# Designing a minibinder against O-acetyl-ADP-ribose deacetylase

The target is O-acetyl-ADP-ribose deacetylase, an enzyme that removes the acetyl group from O-acetyl-ADP-ribose; the chain used may be one domain of it. The binder is a 63-residue minibinder. No laboratory measurements were used: the structures and the binding effects are all computational predictions.

Target sequence: MSRVTAVRGDITRQQVDAVVNAANRGMRGGGGVDGAIHRAGGPEVLADCIARFPHGLTTGDAGWTTAGDLPARWVIHVVGPNHAAGERDRALLISCYRRALDVADELGATTVAFPLISAGIYGWPLDDAVDAAVTTLAETPSSVTEARIVAFDEAMFTRVERRLAAS

Starting binder sequence: MEYEEYYELLQELRELAAAGVTDDPELQEVFDPDKGLFGAGAVYPPTPEELRRMRRIVERNRR

Predicted complex (target, then binder):
Amino acid sequence: MSRVTAVRGDITRQQVDAVVNAANRGMRGGGGVDGAIHRAGGPEVLADCIARFPHGLTTGDAGWTTAGDLPARWVIHVVGPNHAAGERDRALLISCYRRALDVADELGATTVAFPLISAGIYGWPLDDAVDAAVTTLAETPSSVTEARIVAFDEAMFTRVERRLAAS
Amino acid sequence: MEYEEYYELLQELRELAAAGVTDDPELQEVFDPDKGLFGAGAVYPPTPEELRRMRRIVERNRR
Repeated sequence: MSRVTAVRGDITRQQVDAVVNAANRGMRGGGGVDGAIHRAGGPEVLADCIARFPHGLTTGDAGWTTAGDLPARWVIHVVGPNHAAGERDRALLISCYRRALDVADELGATTVAFPLISAGIYGWPLDDAVDAAVTTLAETPSSVTEARIVAFDEAMFTRVERRLAAS
Repeated sequence: MEYEEYYELLQELRELAAAGVTDDPELQEVFDPDKGLFGAGAVYPPTPEELRRMRRIVERNRR
């Protein structure tokens, strides 16, 4: 079972075994966390996405690449559901966290940093996105010892902390 | 703060998509499942260019 923690900070600067990226199905980079991870990781991350995922990933799935220049060994890319576009099956959001932990176990990663998946333009309601992250990471059997939820601003961090305290 | 504007722009973009706006190619690109523009999967502080682009799309479609 993983200890679920929260930090307020920059996910690209977390010193962990693996950092989770909220990717899109094309697996070719984007904006938000995805853009930040590619910028900080450098061109090796995109090159590895192309080599390992020539056809991308489907929603709810996860895969790994090198972390390039990030202070991590791997990036674990997940594709979250696009709630704003009608992908509203919560099982897809839960699958992102579960499959990321499965990939981390396969890699031997024991510390993993997570963003709040689907909480950007994809529009997953924020309190439910926090609940899905906290409960799934806490309840999924895994060899990961720390699952770190990284919130970039204080309001988001406070929501995660509040949910952790209610657990 | 620019984060307040960022969150407002995200909400307006989502509302435009829900309204079925189909005649703006740049808005269509925002919601393309093969792309992740403007923090699609998870939010992060926007670049100045991302913020300018979001403003343009929203302003252009407010009519």

The site on the target is built mostly from loops. It includes the glycine-rich stretch G29 to G32, a second loop from P115 to G123, the neighbouring residues N82, A84 and A85, and a patch formed by F152, D153 and M156. D10 and R25 add charge to an otherwise largely nonpolar or backbone-lined surface.

In the starting model, the binder's first helix set Y3 and Y7 against the target's F152, and L10 and L13 against its I121. Binder R14 reached the backbone of target G120. The binder's long loop, from P33 to P45, ran among the target's loops through backbone hydrogen bonds, and its Y44 bonded to target D10.

Each trial below was compared with the parent sequence, meaning the best design up to that point.

## Trial 1: Y3K

Y3 sits near the start of the binder's first helix, where its ring lay against target F152. The mutation put a flexible, positively charged lysine there. Introduced into the parent sequence, Y3K was predicted to produce a loss in binding to the target, and it was not kept. K3 no longer packed against F152 and sat close to target R8. Losing an aromatic contact while bringing two positive charges together probably explains the result.

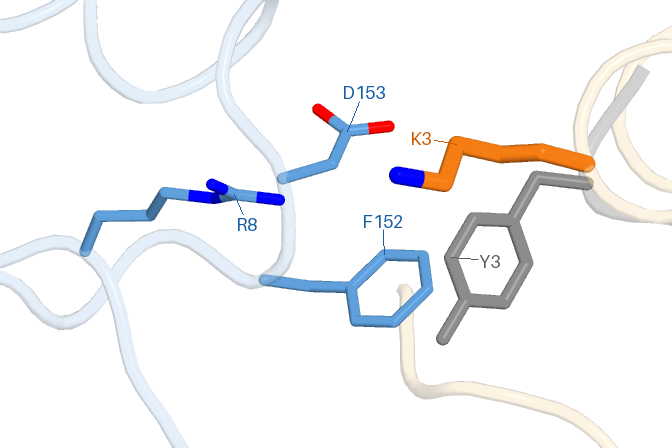
Close-up of Y3K with target residues R8, F152 and D153; the old side chain is gray, the new one orange and the target's residues blue. Only one of the repeated predictions is pictured each time, with dashes for its possible hydrogen bonds; the description keeps to bonds found in a majority of the models.

## Trial 2: A40E and E50F

Binder A40, in the long loop, packed on target Y122 and shared backbone hydrogen bonds with I121 and Y122. E50, on the third helix, only grazed G31 and G32. Regarding the target, the A40E/E50F variant was predicted to be a worse binder than the parent sequence, which stayed in place. E40 gained contacts with G31, G32 and I121, but F50 found no lasting partner and binder G39 lost its backbone bond to I121. The contacts do not clearly explain the loss, nor say which mutation caused it.

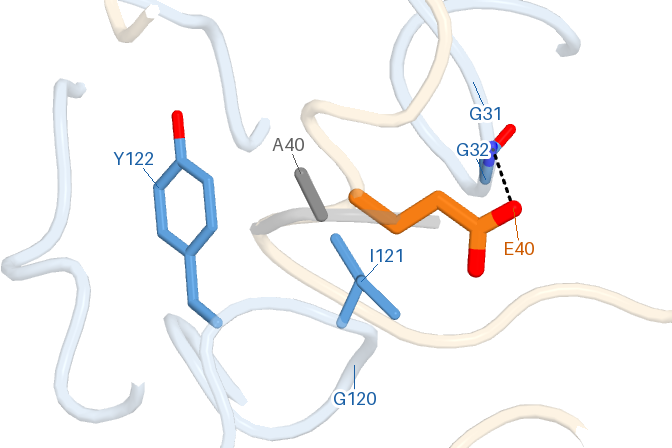
Close-up of A40E with target residues G31, G32, G120, I121 and Y122.

## Trial 3: Y3R and V43A

This trial returned to Y3, on F152, and paired it with V43, a loop residue that packed on target G120, F152 and M156. For Y3R/V43A against the parent sequence, the prediction was: worse. The parent was retained. Neither new side chain could be placed reliably in the model, so any explanation is tentative. Both changes removed nonpolar surface that had faced F152, which may have contributed.

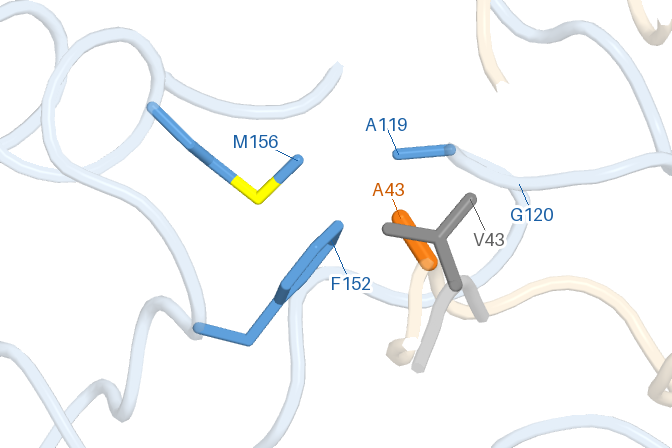
Close-up of V43A with target residues A119, G120, F152 and M156.

## Trial 4: D34M

D34, in the binder's loop, came near target N24, R25 and G26 without making much contact. The mutation exchanged its short, charged side chain for a long, nonpolar one. For the binder in complex with the target, D34M was predicted to be an affinity-enhancing change, and it was carried forward. M34 packed on R25 and G26, and binder R14 gained a hydrogen bond to the backbone of A119. The likely reason is that methionine's length covered surface that aspartate had left mostly open.

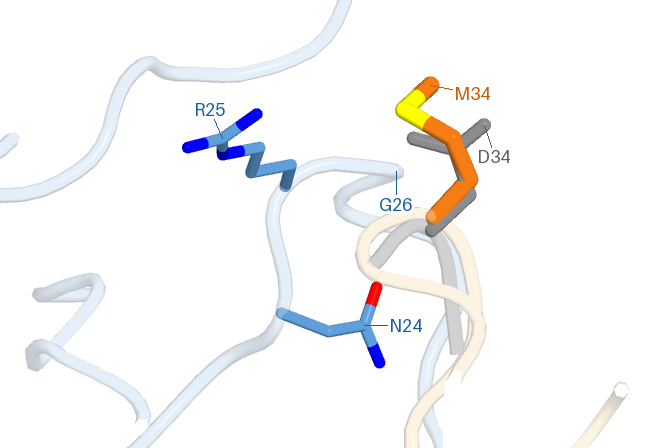
Close-up of D34M with target residues N24, R25 and G26.

## Trial 5: L10M and A17F

Both positions are on the first helix. L10 packed on target I121, while A17 made only slight contact with A84. Introduced into the parent sequence, L10M/A17F was predicted to produce a gain in binding to the target, and both mutations were carried forward. M10 kept I121 and added G120, F17 packed on A85, and binder F31 now reached A84. Greater nonpolar coverage is the probable cause, although the two contributions cannot be separated.

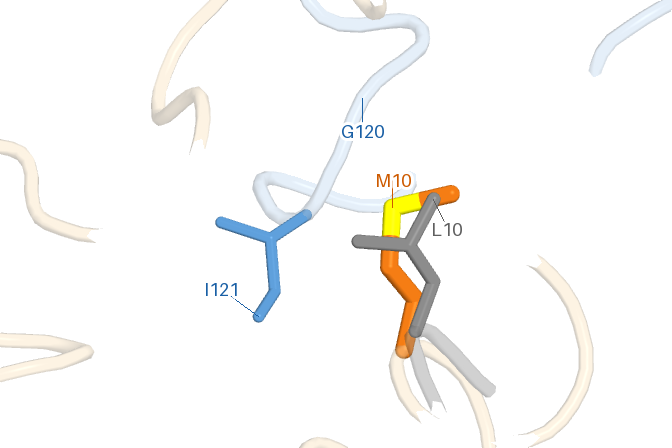
Close-up of L10M with target residues G120 and I121.

## Trial 6: M10L and M34D

This trial restored the original residues at two positions. In the parent, M10 packed on target G120 and I121, and M34 on R25 and G26. Regarding the target, the M10L/M34D variant was predicted to be a worse binder than the parent sequence, so both methionines stayed. L10 held I121 but lost G120, and D34 again made only weak contact. The shared loss of nonpolar contact fits the result, and agrees with the gain seen when D34M was tried alone.

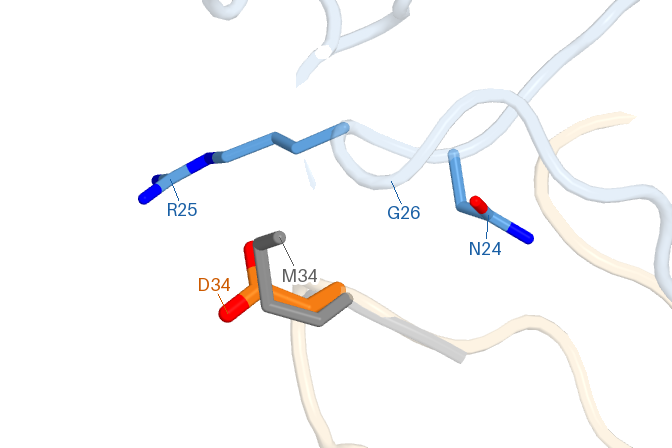
Close-up of M34D with target residues N24, R25 and G26.

## Trial 7: Y3W and V30A

By now Y3 packed on target D153 as well as F152. V30, on the binder's second helix, packed on I121. For Y3W/V30A against the parent sequence, the prediction was: better. Both mutations were carried forward. W3 kept the same two partners, while A30 lost its steady contact. Elsewhere, binder F38 gained I121 and Y44 gained F152, though V43 lost M156. Tryptophan's larger aromatic surface may have helped at F152, but the pair was not separated.

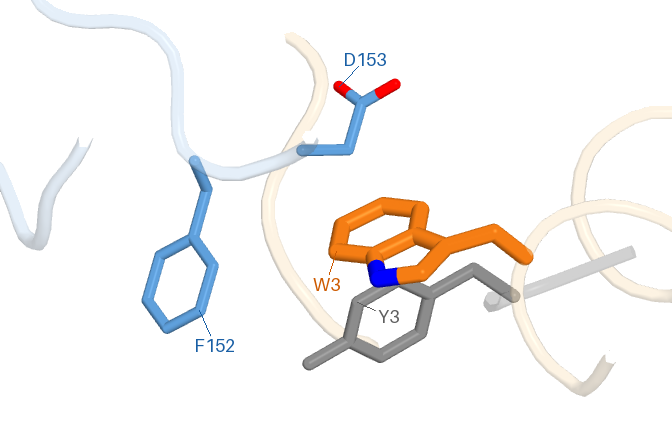
Close-up of Y3W with target residues F152 and D153.

## Trial 8: Y7Q and E50K

Binder Y7 packed on target D153 and M156 and hydrogen-bonded to D153. E50 now packed on G31, and its side chain bonded to the backbone of G32. For the binder in complex with the target, Y7Q/E50K was predicted to be an affinity-reducing change, and the parent was retained. Q7 had no steady contact and K50 only brushed G31. W3 gained a hydrogen bond to D153, evidently too little to compensate for the contacts lost at both sites.

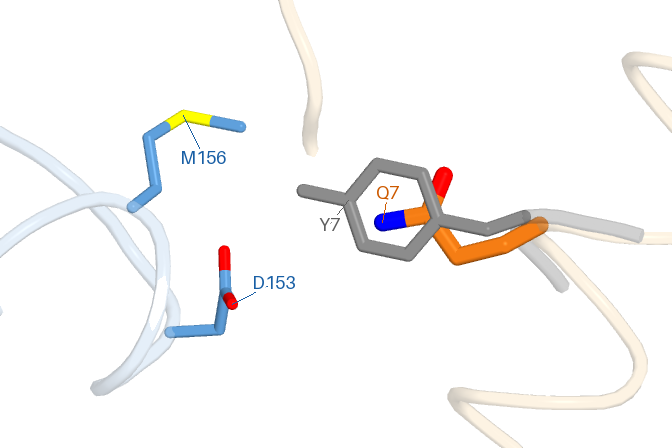
Close-up of Y7Q with target residues D153 and M156.

## Trial 9: F31N and P45L

F31, on the second helix, packed on target A84 and I121. P45, at the end of the loop, packed on F152. Introduced into the parent sequence, F31N/P45L was predicted to produce a large loss in binding to the target, and neither mutation was kept. N31 made only faint contact with N82 and A85, whereas L45 still packed on F152. This points towards the polar replacement of F31 as the main problem, though the trial did not isolate it.

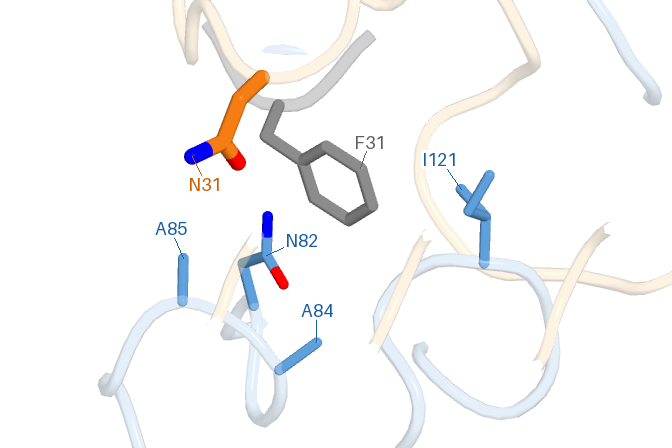
Close-up of F31N with target residues N82, A84, A85 and I121.

## Trial 10: W3Y and M34D

Two earlier residues were restored here. W3 packed on target F152 and D153, and M34 on R25 and G26. Regarding the target, the W3Y/M34D variant was predicted to be a worse binder than the parent sequence, which remained. Y3 kept both partners and binder E2 formed a salt bridge with target R8, but D34 lost its packing and Y44 lost F152. The reduced nonpolar contact around position 34 is a likely contributor.

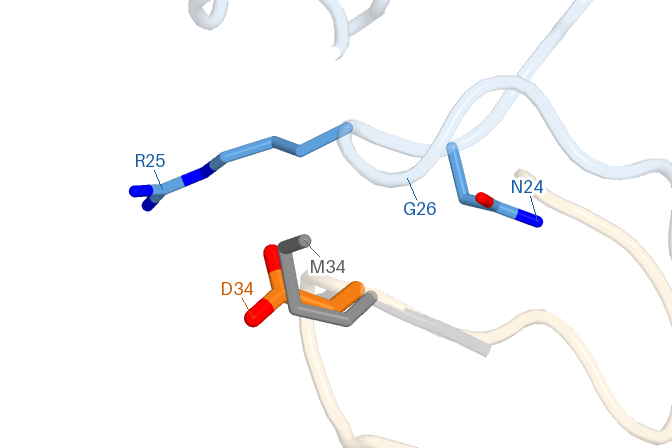
Close-up of M34D with target residues N24, R25 and G26.

## Trial 11: L13Y and F17I

Both residues face the target from the first helix: L13 packed on I121 and F17 on A85. For L13Y/F17I against the parent sequence, the prediction was: worse. The parent was unchanged. Y13 still packed on I121, and I17 touched both A84 and A85. The losses lay nearby, where binder F31 gave up A84 and I121 and M10 gave up G120. The new side chains may have disturbed their neighbours.

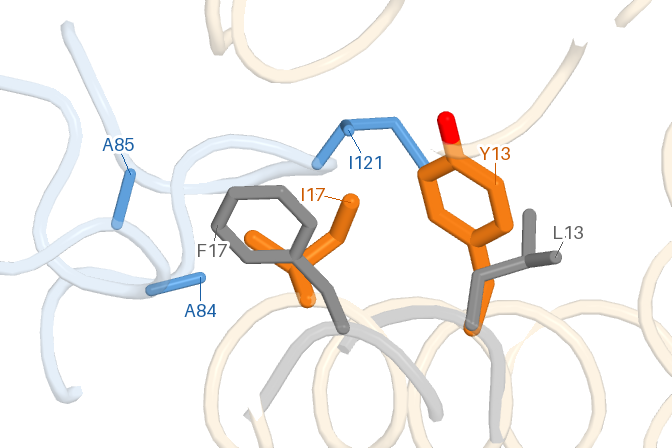
Close-up of L13Y and F17I with target residues A84, A85 and I121.

## Trial 12: K35D and Y44K

The backbone of binder K35 hydrogen-bonded to target N24. Y44 bonded to D10 and packed on D10, G32, V33, A36 and F152. For the binder in complex with the target, K35D/Y44K was predicted to be a strongly affinity-reducing change, and it was dropped. D35 hardly met N24. K44 kept some packing but lost D10 and came close to R39, another positive charge. That repulsion, with the lost hydrogen bonds, probably accounts for much of the drop.

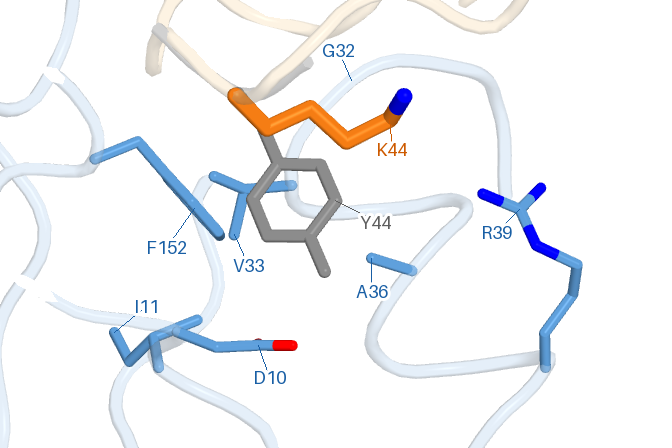
Close-up of Y44K with target residues D10, I11, G32, V33, A36, R39 and F152.

## Trial 13: E8R

E8 is on the first helix and had no steady contact with the target. The mutation reversed its charge. Introduced into the parent sequence, E8R was predicted to produce no net change in binding to the target, and it was not carried forward. R8 of the binder made no steady contact either, which fits the flat result.

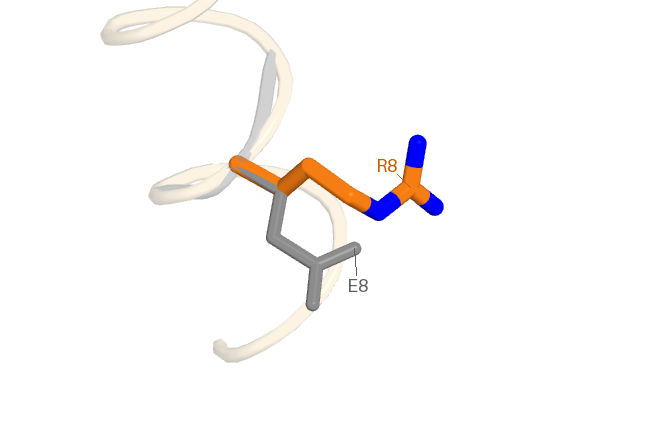
Close-up of E8R, where no target residue is close enough to be drawn.

## Trial 14: G36P

Binder G36, in the loop, shared a backbone hydrogen bond with target G31. Regarding the target, the G36P variant was predicted to be about as good a binder as the parent sequence, which was kept. P36 lost that bond but packed on N24. Binder M34 gained a backbone bond to G26 while losing its packing there. These exchanges may roughly have balanced.

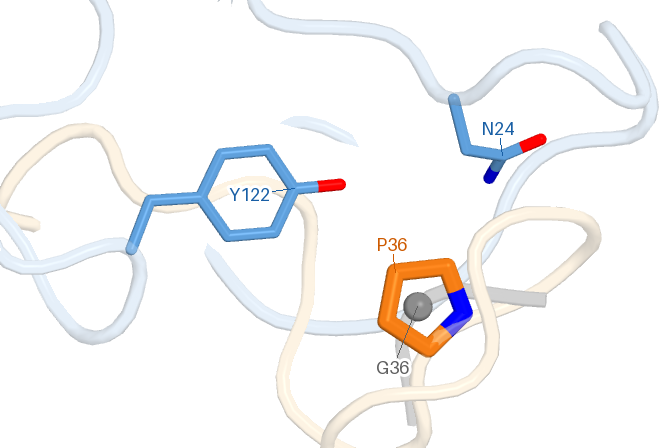
Close-up of G36P with target residues N24 and Y122.

## Trial 15: Y44L

Here Y44, with its hydrogen bond to target D10 and its broad packing, was changed alone. For Y44L against the parent sequence, the prediction was: far worse. The tyrosine stayed. L44 packed only on V33 and F152. Leucine is nonpolar but has no hydroxyl or aromatic ring, so it probably could not replace either the polar contact or the full packing.

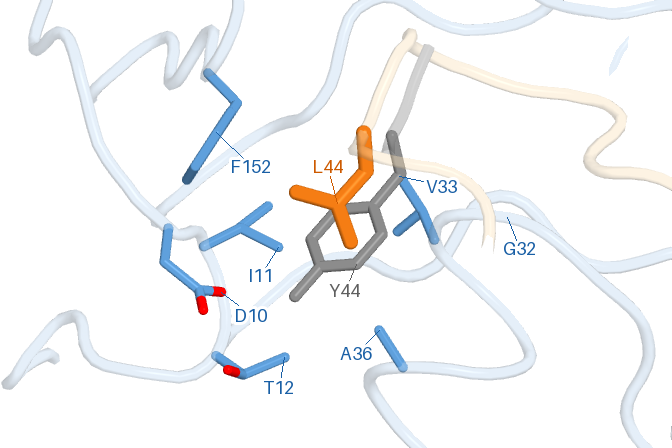
Close-up of Y44L with target residues D10, I11, T12, G32, V33, A36 and F152.

## Trial 16: R14L and F31V

Binder R14 packed on target A84 and G123, and its side chain bonded to the backbone of G120. F31 packed on A84 and I121. For the binder in complex with the target, R14L/F31V was predicted to be a strongly affinity-reducing change, and the parent was retained. L14 kept only G123. V31 lost its packing, leaving a backbone hydrogen bond to N82. Loss of a polar anchor and of an aromatic contact together fits the size of the drop, but their shares are unknown.

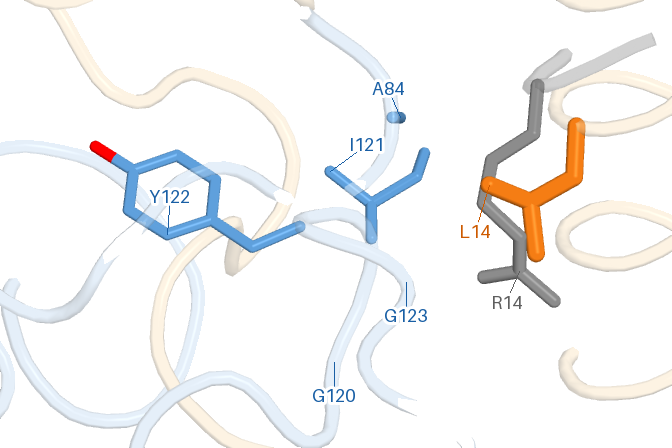
Close-up of R14L with target residues A84, G120, I121, Y122 and G123.

## The resulting design

The best design was the one reached in trial 7, carrying Y3W, L10M, A17F, V30A and D34M. It was predicted to bind far better than the starting sequence, with a confidently modelled interface.

Final binder sequence: MEWEEYYELMQELRELFAAGVTDDPELQEAFDPMKGLFGAGAVYPPTPEELRRMRRIVERNRR

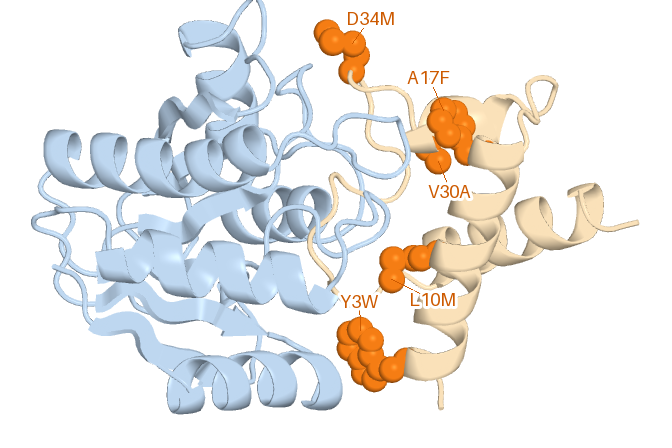
The whole final complex, with the target in pale blue, the binder in pale orange and the side chains that differ from the start as orange spheres.

## What this target wants from a binder

The predictions most clearly favor tyrosine at position 44, where one side chain can both bond to D10 and pack among V33, A36 and F152. Leucine alone failed there, and lysine failed alongside another mutation. They also favor methionine at 34, over R25 and G26: it helped alone, and both trials that restored aspartate lost ground.

At position 3, facing F152, an aromatic residue is favored over a positive charge, with R8 nearby. Tryptophan's advantage over tyrosine is less certain, because it was never tested alone. Nonpolar side chains at 10, 13 and 17, and phenylalanine at 31, suit the surface around I121, A84 and A85. Tyrosine at 7 and arginine at 14 appear to supply useful polar contacts, but the evidence for positions 7, 10, 13, 14, 17 and 31 comes from paired mutations.

Position 36 tolerated proline, and position 8 lies away from the interface, so changes there offer little expected benefit. The main things to avoid are positive charge near R8 or R39, and small or polar replacements where a large side chain covers the target.